# A helical minibinder against a DUF3108 domain-containing protein

The surface covered by the binder combines a short helical stretch rich in leucine and isoleucine, neighboring strands with exposed nonpolar side chains, and several loops. It belongs to a DUF3108 domain-containing protein from a Gammaproteobacteria bacterium, and the sequence shown may be a single domain of that protein.

Target sequence: MNFTSANLLAVLALLTIPIPAPTLAQGLPDHLELRYSWHYGNIKLGATKKELKLKSDRYILTSHTQAEGLGKLIDNGLLQERGEFKVDGQTVVPLRYEQARTGKKAYQRQVTFDWQDNTLVYGNGHKEKLPKGTQDSGSLFFALMLQSGEELDNKTVHVTNGRRLSHYRYTLEGTEPLHTPIGTLNTRRIMRSKPGRKETVTVWLATDRHNLPVKIVKQREGRPATILLIESVVGL

Starting binder, 69 residues: DKEKEKLIKIVEKKTKILLKYFKKNPDKYKKEIKELEEMVDKIVNDPDVSYEEVYQWYMYLLMVIKQFL

The binder's third helix lies across the target's strand residues Y40, I43 and L45, reaching loop residues G41, N42, G222 and P224 and helical residues L70, L73 and I74. Its second helix meets the target's L70 and L73, and F22 of its first helix also touches L73.

Every structure and outcome here comes from computation, and none has been measured in an experiment. Each trial makes substitutions in the binder and is compared with the parent sequence, meaning the best design up to that point.

## The third helix against the target's strands and helix

Trial 1 changes M to L at position 63, in the third helix, and predicted affinity decreases sharply. The methionine touches both Y40 and I74 of the target, whereas leucine reaches only Y40 and the binder settles in a different pose. Both side chains are nonpolar, so the length and flexibility of methionine probably matter for spanning strand and helix.

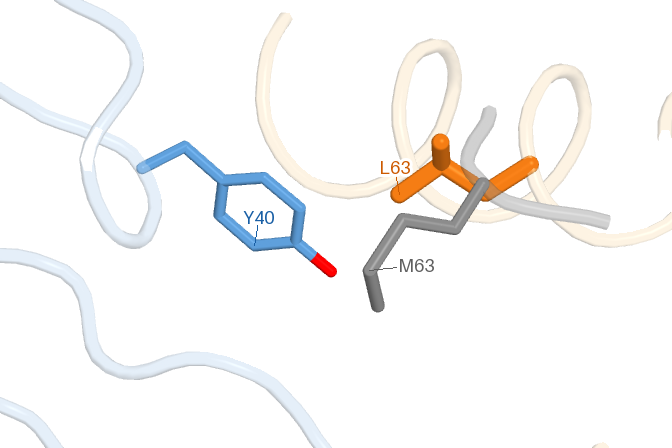
M to L at position 63 beside target Y40, with the old binder laid onto the new pose; the old side chain is gray, the new one orange and target residues blue. Only one of the repeated predictions is pictured each time, with dashes for its possible hydrogen bonds; the discussion ignores those that don't recur across predictions.

Trial 2 combines M to L at position 63 with F to H at position 68, giving a much poorer predicted binder. In the parent sequence, M63 bridges the target's Y40 and I74, and F68 rests against its L73. The variant cannot be placed reliably, so its contacts are unknown. The leucine is costly enough by itself that little can be learned about the histidine.

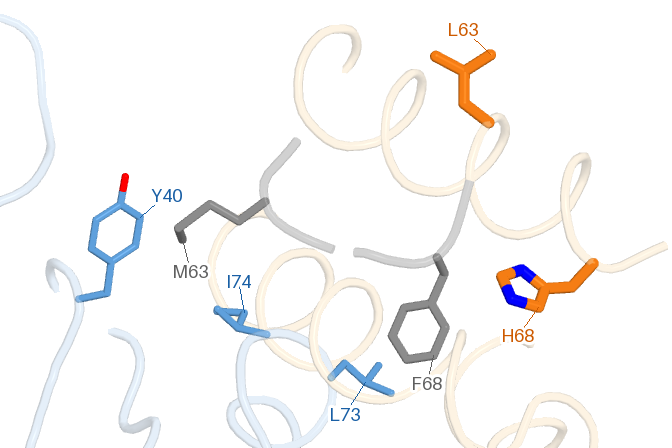
M to L at position 63 and F to H at position 68, overlaid on the earlier pose near target Y40, L73 and I74.

In trial 3, Q to K at position 56 and Y to F at position 60 are computed to be strongly unfavorable. Lysine stays beside the target's G41 and P224 but lacks glutamine's hydrogen bond to the N42 backbone. Phenylalanine keeps tyrosine's contacts with target L45, L70 and I74 and adds Y40 and I43, yet has no hydroxyl to bond with the L70 backbone. Binder Y55 also loses its bond to the target's G222 backbone. Wider nonpolar contact apparently does not replace these bonds, though neither substitution is isolated.

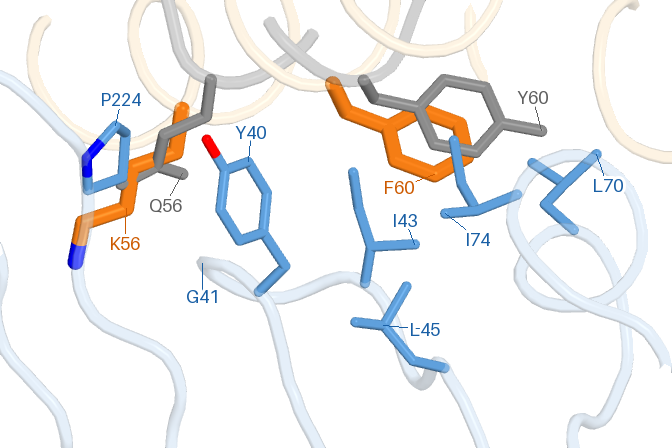
Y to F at position 60 and Q to K at position 56, among target Y40, G41, I43, L45, L70, I74 and P224.

## The helices around the target's L70 and L73

Trial 4 makes two substitutions in the second helix, E to Q at position 35 and L to R at position 36, and the variant is predicted to bind far more weakly. Both original residues touch the target's L70, and no dependable pose emerges without them. A large, charged arginine may be hard to accommodate where two leucines met.

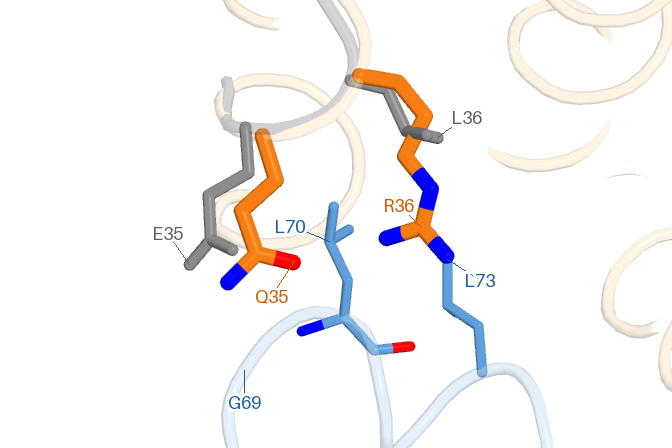
E to Q at position 35 and L to R at position 36, overlaid on the earlier pose near target G69, L70 and L73.

With L to S at position 36 and V to M at position 64, trial 5 shows a large decrease in predicted affinity. The parent's L36 touches target L70 and its V64 touches target L73, while the variant's placement is uncertain. Serine removes nonpolar bulk and methionine adds length, and either could disturb the fit against the target's helix.

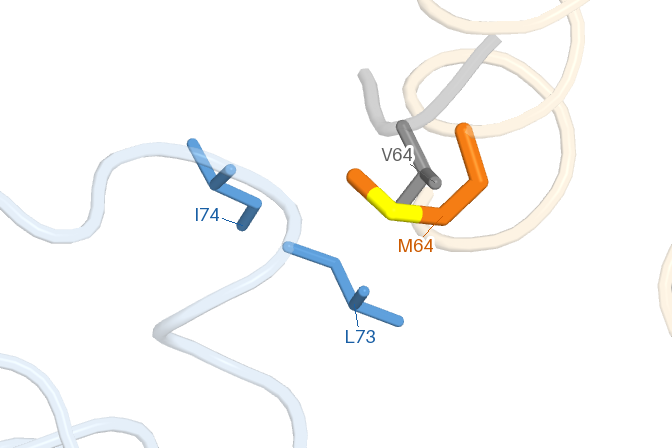
V to M at position 64, near target L73 and I74.

Trial 6 introduces K to D at position 28, Y to N at position 29 and Y to L at position 60; the result is a far poorer predicted binder. Neither residue at position 28 holds a steady target contact. Asparagine gives up the contact of Y29 with target L73. Leucine at position 60 touches the target's Y40, I43, L45, L70 and I74 but, like phenylalanine, cannot bond to the L70 backbone. The loss of either tyrosine could contribute.

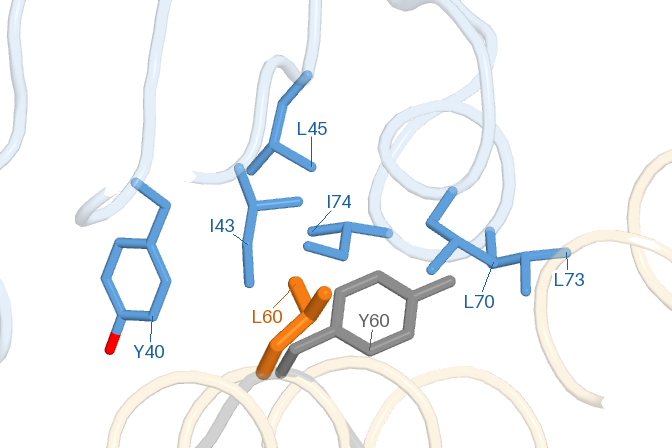
Y to L at position 60, surrounded by target Y40, I43, L45, L70, L73 and I74.

Trial 7 brings together L to S at position 36, M to V at position 63 and Q to V at position 67, a set computed to be highly unfavorable. Originally L36 meets target L70, M63 meets Y40 and I74, and Q67 only grazes L73, I74 and K104. The variant has no trustworthy pose. Shortening two nonpolar contact residues is a plausible cause, and valine also suits helices less well than the residues it replaces.

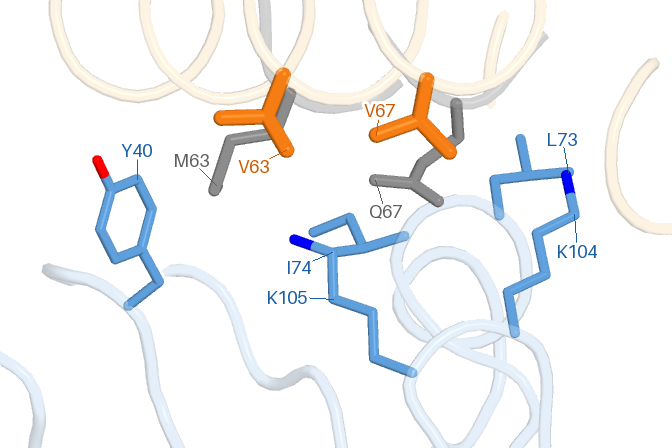
M to V at position 63 and Q to V at position 67, overlaid on the earlier pose near target Y40, L73, I74, K104 and K105.

## The N42 loop and its surroundings

Trial 8 changes Q to D at position 56, and the variant is predicted to bind more tightly. Aspartate keeps glutamine's contacts with target G41 and P224 and its hydrogen bond to the N42 backbone. It adds a bond to the N42 side chain and a contact with I43. A short carboxylate seems well matched to the hydrogen-bond donors of this loop. This variant becomes the parent sequence.

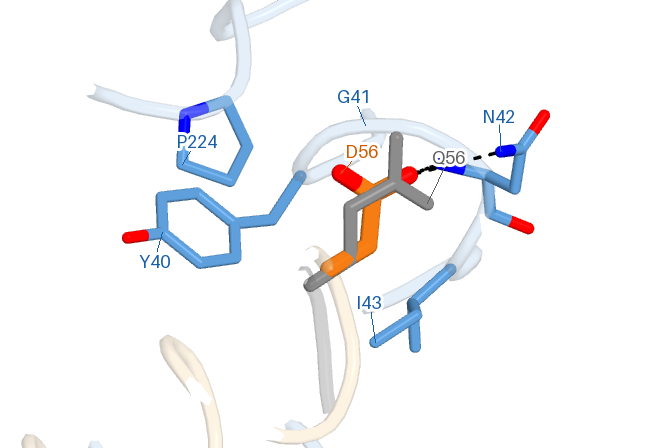
Q to D at position 56, facing target Y40, G41, N42, I43 and P224.

In trial 9, D to E at position 56 makes a poorer predicted binder. Glutamate retains the charge and the bonds to the backbone and side chain of target N42, but no longer touches I43. Since glutamine also trails aspartate, the shorter side chain probably fits more snugly and has less flexibility to lose on binding. D56 stays.

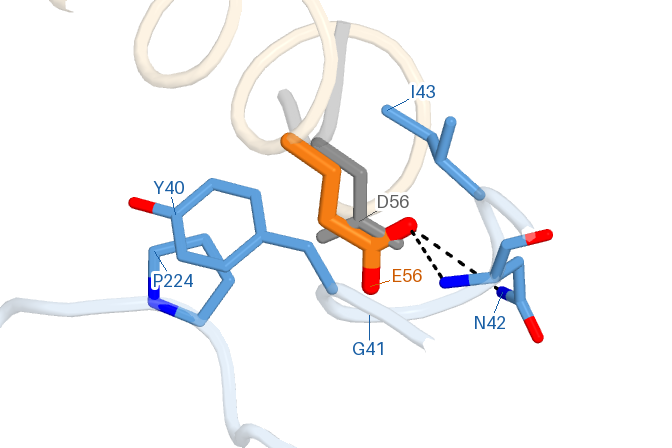
D to E at position 56, beside target Y40, G41, N42, I43 and P224.

Trial 10 pairs E to L at position 32 with E to H at position 53, and predicted affinity decreases. Leucine keeps glutamate's contact with target L73 but loses L70. Histidine turns a marginal contact with target N42 into a closer, hydrogen-bonded one, while binder D56 loses touch with I43. The new bond does not come with a net gain, and the contacts do not show which substitution is responsible.

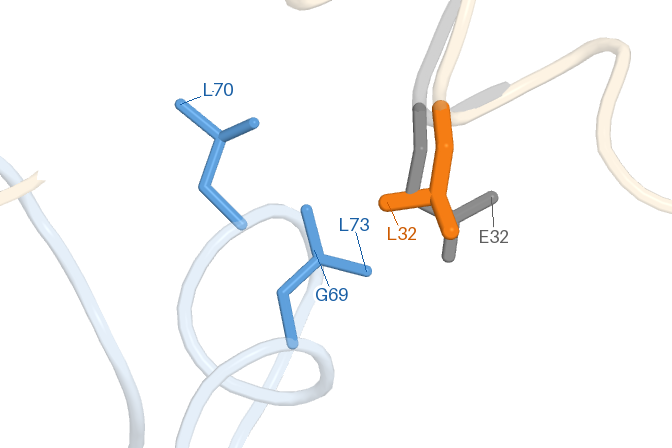
E to L at position 32 near target G69, L70 and L73, with the old binder laid onto the new pose.

## The nonpolar center of the interface

The substitutions in trial 11, E to L at position 53 and Y to H at position 60, are computed to be very unfavorable. Leucine sits against target N42, which glutamate only brushed. In the current parent sequence, Y60 touches target Y40, I43, L45, L70 and I74 and bonds to the L70 backbone; histidine keeps only the contacts with L45 and L70. Binder Y55 loses its bond to target G222 as well. The smaller, more polar ring probably fills this site poorly.

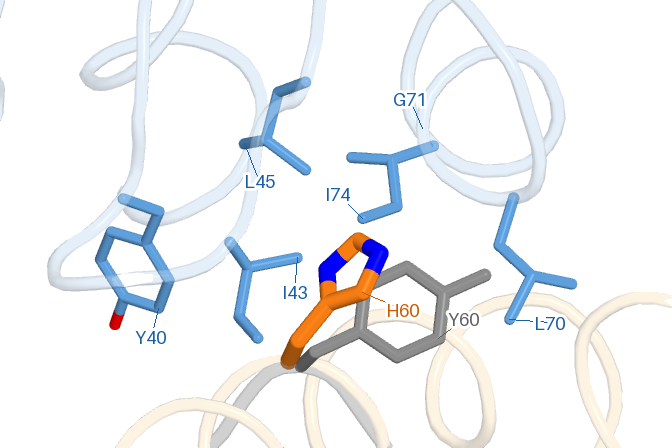
Y to H at position 60 among target Y40, I43, L45, L70, G71 and I74, with the old binder laid onto the new pose.

Trial 12 changes Y to M at position 60, M to W at position 63 and Q to Y at position 67, and is predicted to bind much more weakly. Methionine at position 60 keeps target Y40, I43 and I74 but loses L45 and L70, including the backbone bond. Tryptophan preserves the contacts of M63 with Y40 and I74. The parent's Q67 now bonds to the target's I74 backbone, whereas tyrosine merely skims K104. Every replacement of Y60 has lost the L70 bond, which suggests that it matters, although each came with other substitutions.

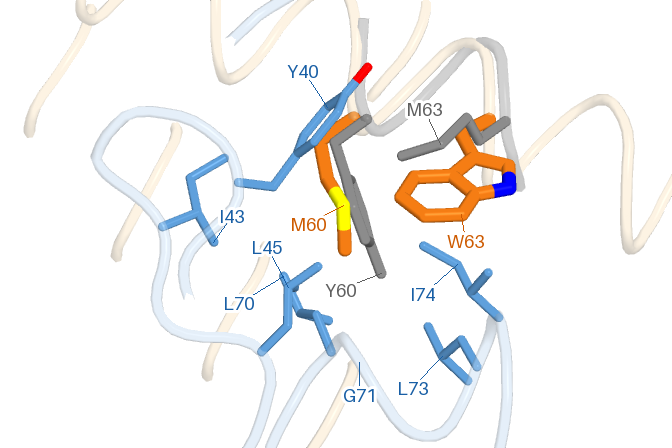
Y to M at position 60 and M to W at position 63, against target Y40, I43, L45, L70, L73 and I74.

## The edges of the target's helix

Trial 13 tests E to Q at position 35 alone, and predicted affinity is essentially unchanged. Glutamine, like the parent's glutamate, touches target L70 and bonds to its backbone, though it loses contact with G69. The charge appears dispensable, which points to the arginine as the likelier problem in trial 4, albeit with an earlier parent. E35 is retained.

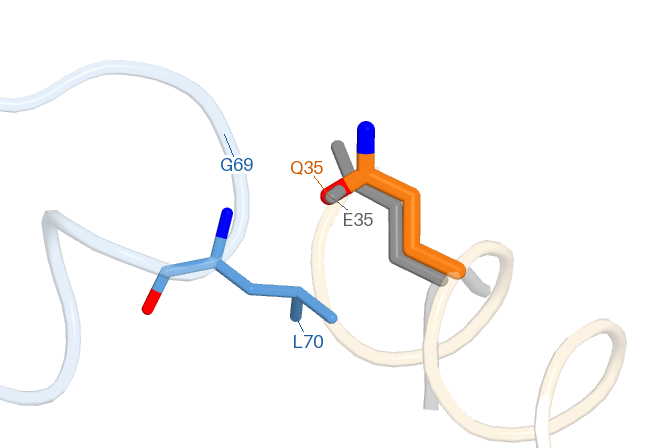
E to Q at position 35, next to target G69 and L70.

Trial 14 makes Q to K at position 67 and F to H at position 68, and predicted affinity increases. Histidine replaces phenylalanine's nonpolar contact with target L73 by a hydrogen bond to that residue's backbone. Lysine lacks glutamine's bond to the target's I74 backbone and makes only faint contact with L73, I74 and K104. Elsewhere, binder E35 loses its bond to L70 and D56 its contact with I43. Histidine may help by satisfying an exposed backbone group at the end of the target's helix, but the contacts do not clearly explain the gain. Both substitutions join the parent sequence.

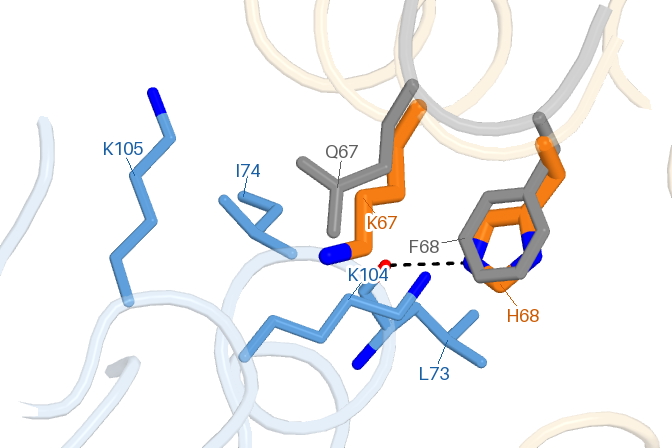
Q to K at position 67 and F to H at position 68, near target L73, I74, K104 and K105.

In trial 15, E to M at position 32 and E to Q at position 35 give about the same predicted affinity as the parent sequence. Methionine adds target L70 to the existing L73 contact. Glutamine stays against L70 and gains a bond to its backbone while losing G69. These exchanges bring no apparent net benefit, and neither is kept.

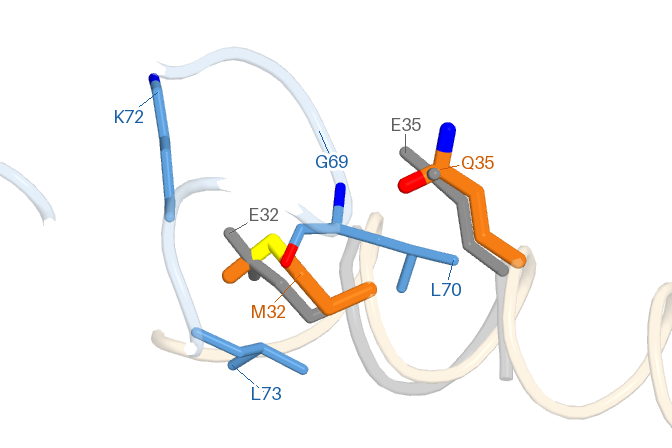
E to M at position 32 and E to Q at position 35, alongside target G69, L70, K72 and L73.

## The loops at P224 and G69

Trial 16 combines E to K at position 52 with M to E at position 59, which is computed to be unfavorable. E52 has no stable target contact, and lysine only just reaches target G41. Glutamate at position 59 touches the target's Y40 and P224 as methionine did, while binder Y60 loses contact with Y40. Placing a charge against these two rings probably carries a cost for shedding water.

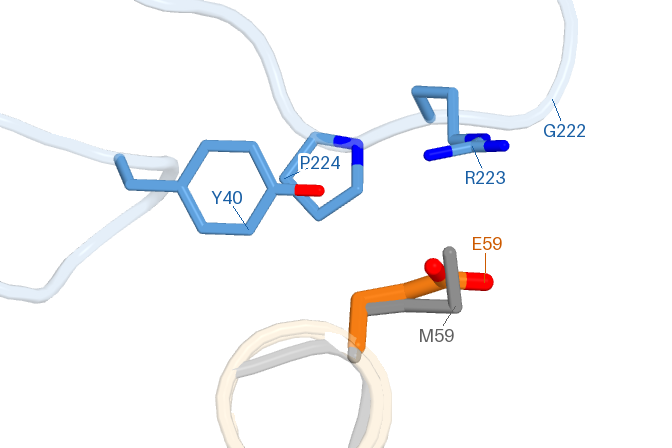
M to E at position 59, near target Y40, G222, R223 and P224.

Trial 17 introduces E to Q at position 32, L to M at position 36 and E to K at position 52, producing a better predicted binder. Glutamine keeps the contact with target L73 and also reaches G69, bonding to its backbone; unlike glutamate, its amide can donate a hydrogen bond. Position 36 remains nonpolar but shifts from target L70 to L73, and K52 again just brushes G41. Binder K31 takes over the G69 contact from E35, which regains its L70 backbone bond, and V64 gains target I74.

All three substitutions are carried forward, with no way to credit one alone. The tolerance of K52 here suggests that the glutamate at position 59 caused the decrease in trial 16.

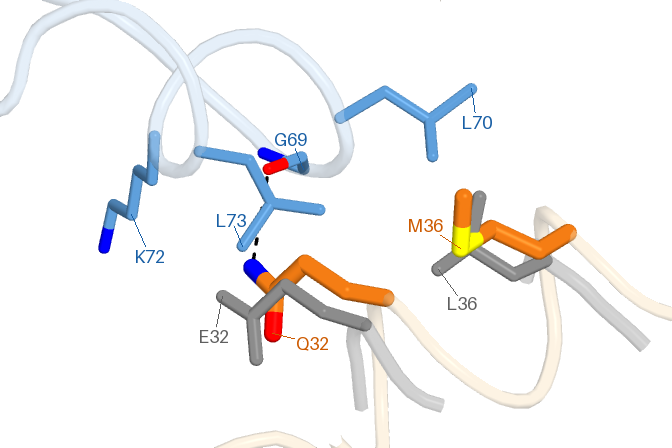
E to Q at position 32 and L to M at position 36, facing target G69, L70, K72 and L73.

## The resulting interface

The trial 17 variant is the best design overall. It has a confidently modelled interface and is predicted to bind far more tightly than the starting binder, from which it differs by Q32, M36, K52, D56, K67 and H68.

Final binder: DKEKEKLIKIVEKKTKILLKYFKKNPDKYKKQIKEMEEMVDKIVNDPDVSYKEVYDWYMYLLMVIKKHL

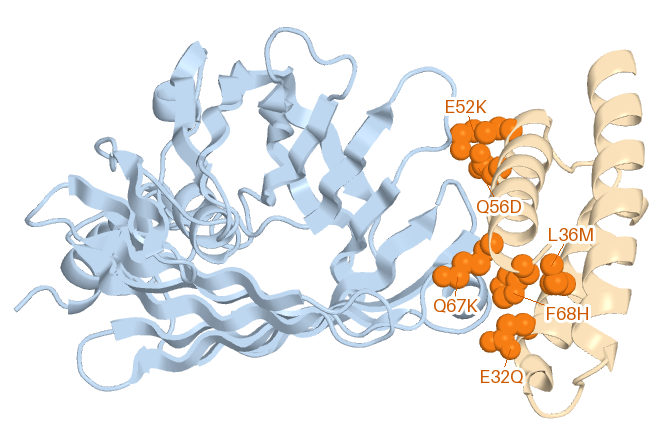
The whole final complex, with the target in pale blue, the binder in pale orange and side chains that differ from the start as orange spheres.

The predictions favor a nonpolar center edged by hydrogen bonds to the target's backbone. At binder position 60 they favor tyrosine, whose ring spans the target's strands and helix while its hydroxyl bonds to L70. Methionine suits position 63, between target Y40 and I74, and position 59, against Y40 and P224. Position 36 appears to need a sizable nonpolar side chain such as leucine or methionine. Binder F22, Y29, W57 and V64 complete the cover over the target's leucines and isoleucines, though none was tested alone.

At the edge, the clearest preference is for a short acidic residue at position 56, facing target N42. In the final model, binder Q32, E35, Y55, K67 and H68 bond to the backbones of target G69, L70, G222, I74 and L73, respectively, and position 35 accepts glutamine about as well as glutamate. The predictions argue against leucine at position 63 and longer side chains at position 56. With less certainty, because the substitutions came in groups, they also argue against replacing Y60, putting serine or arginine at position 36, and placing a charge at position 59.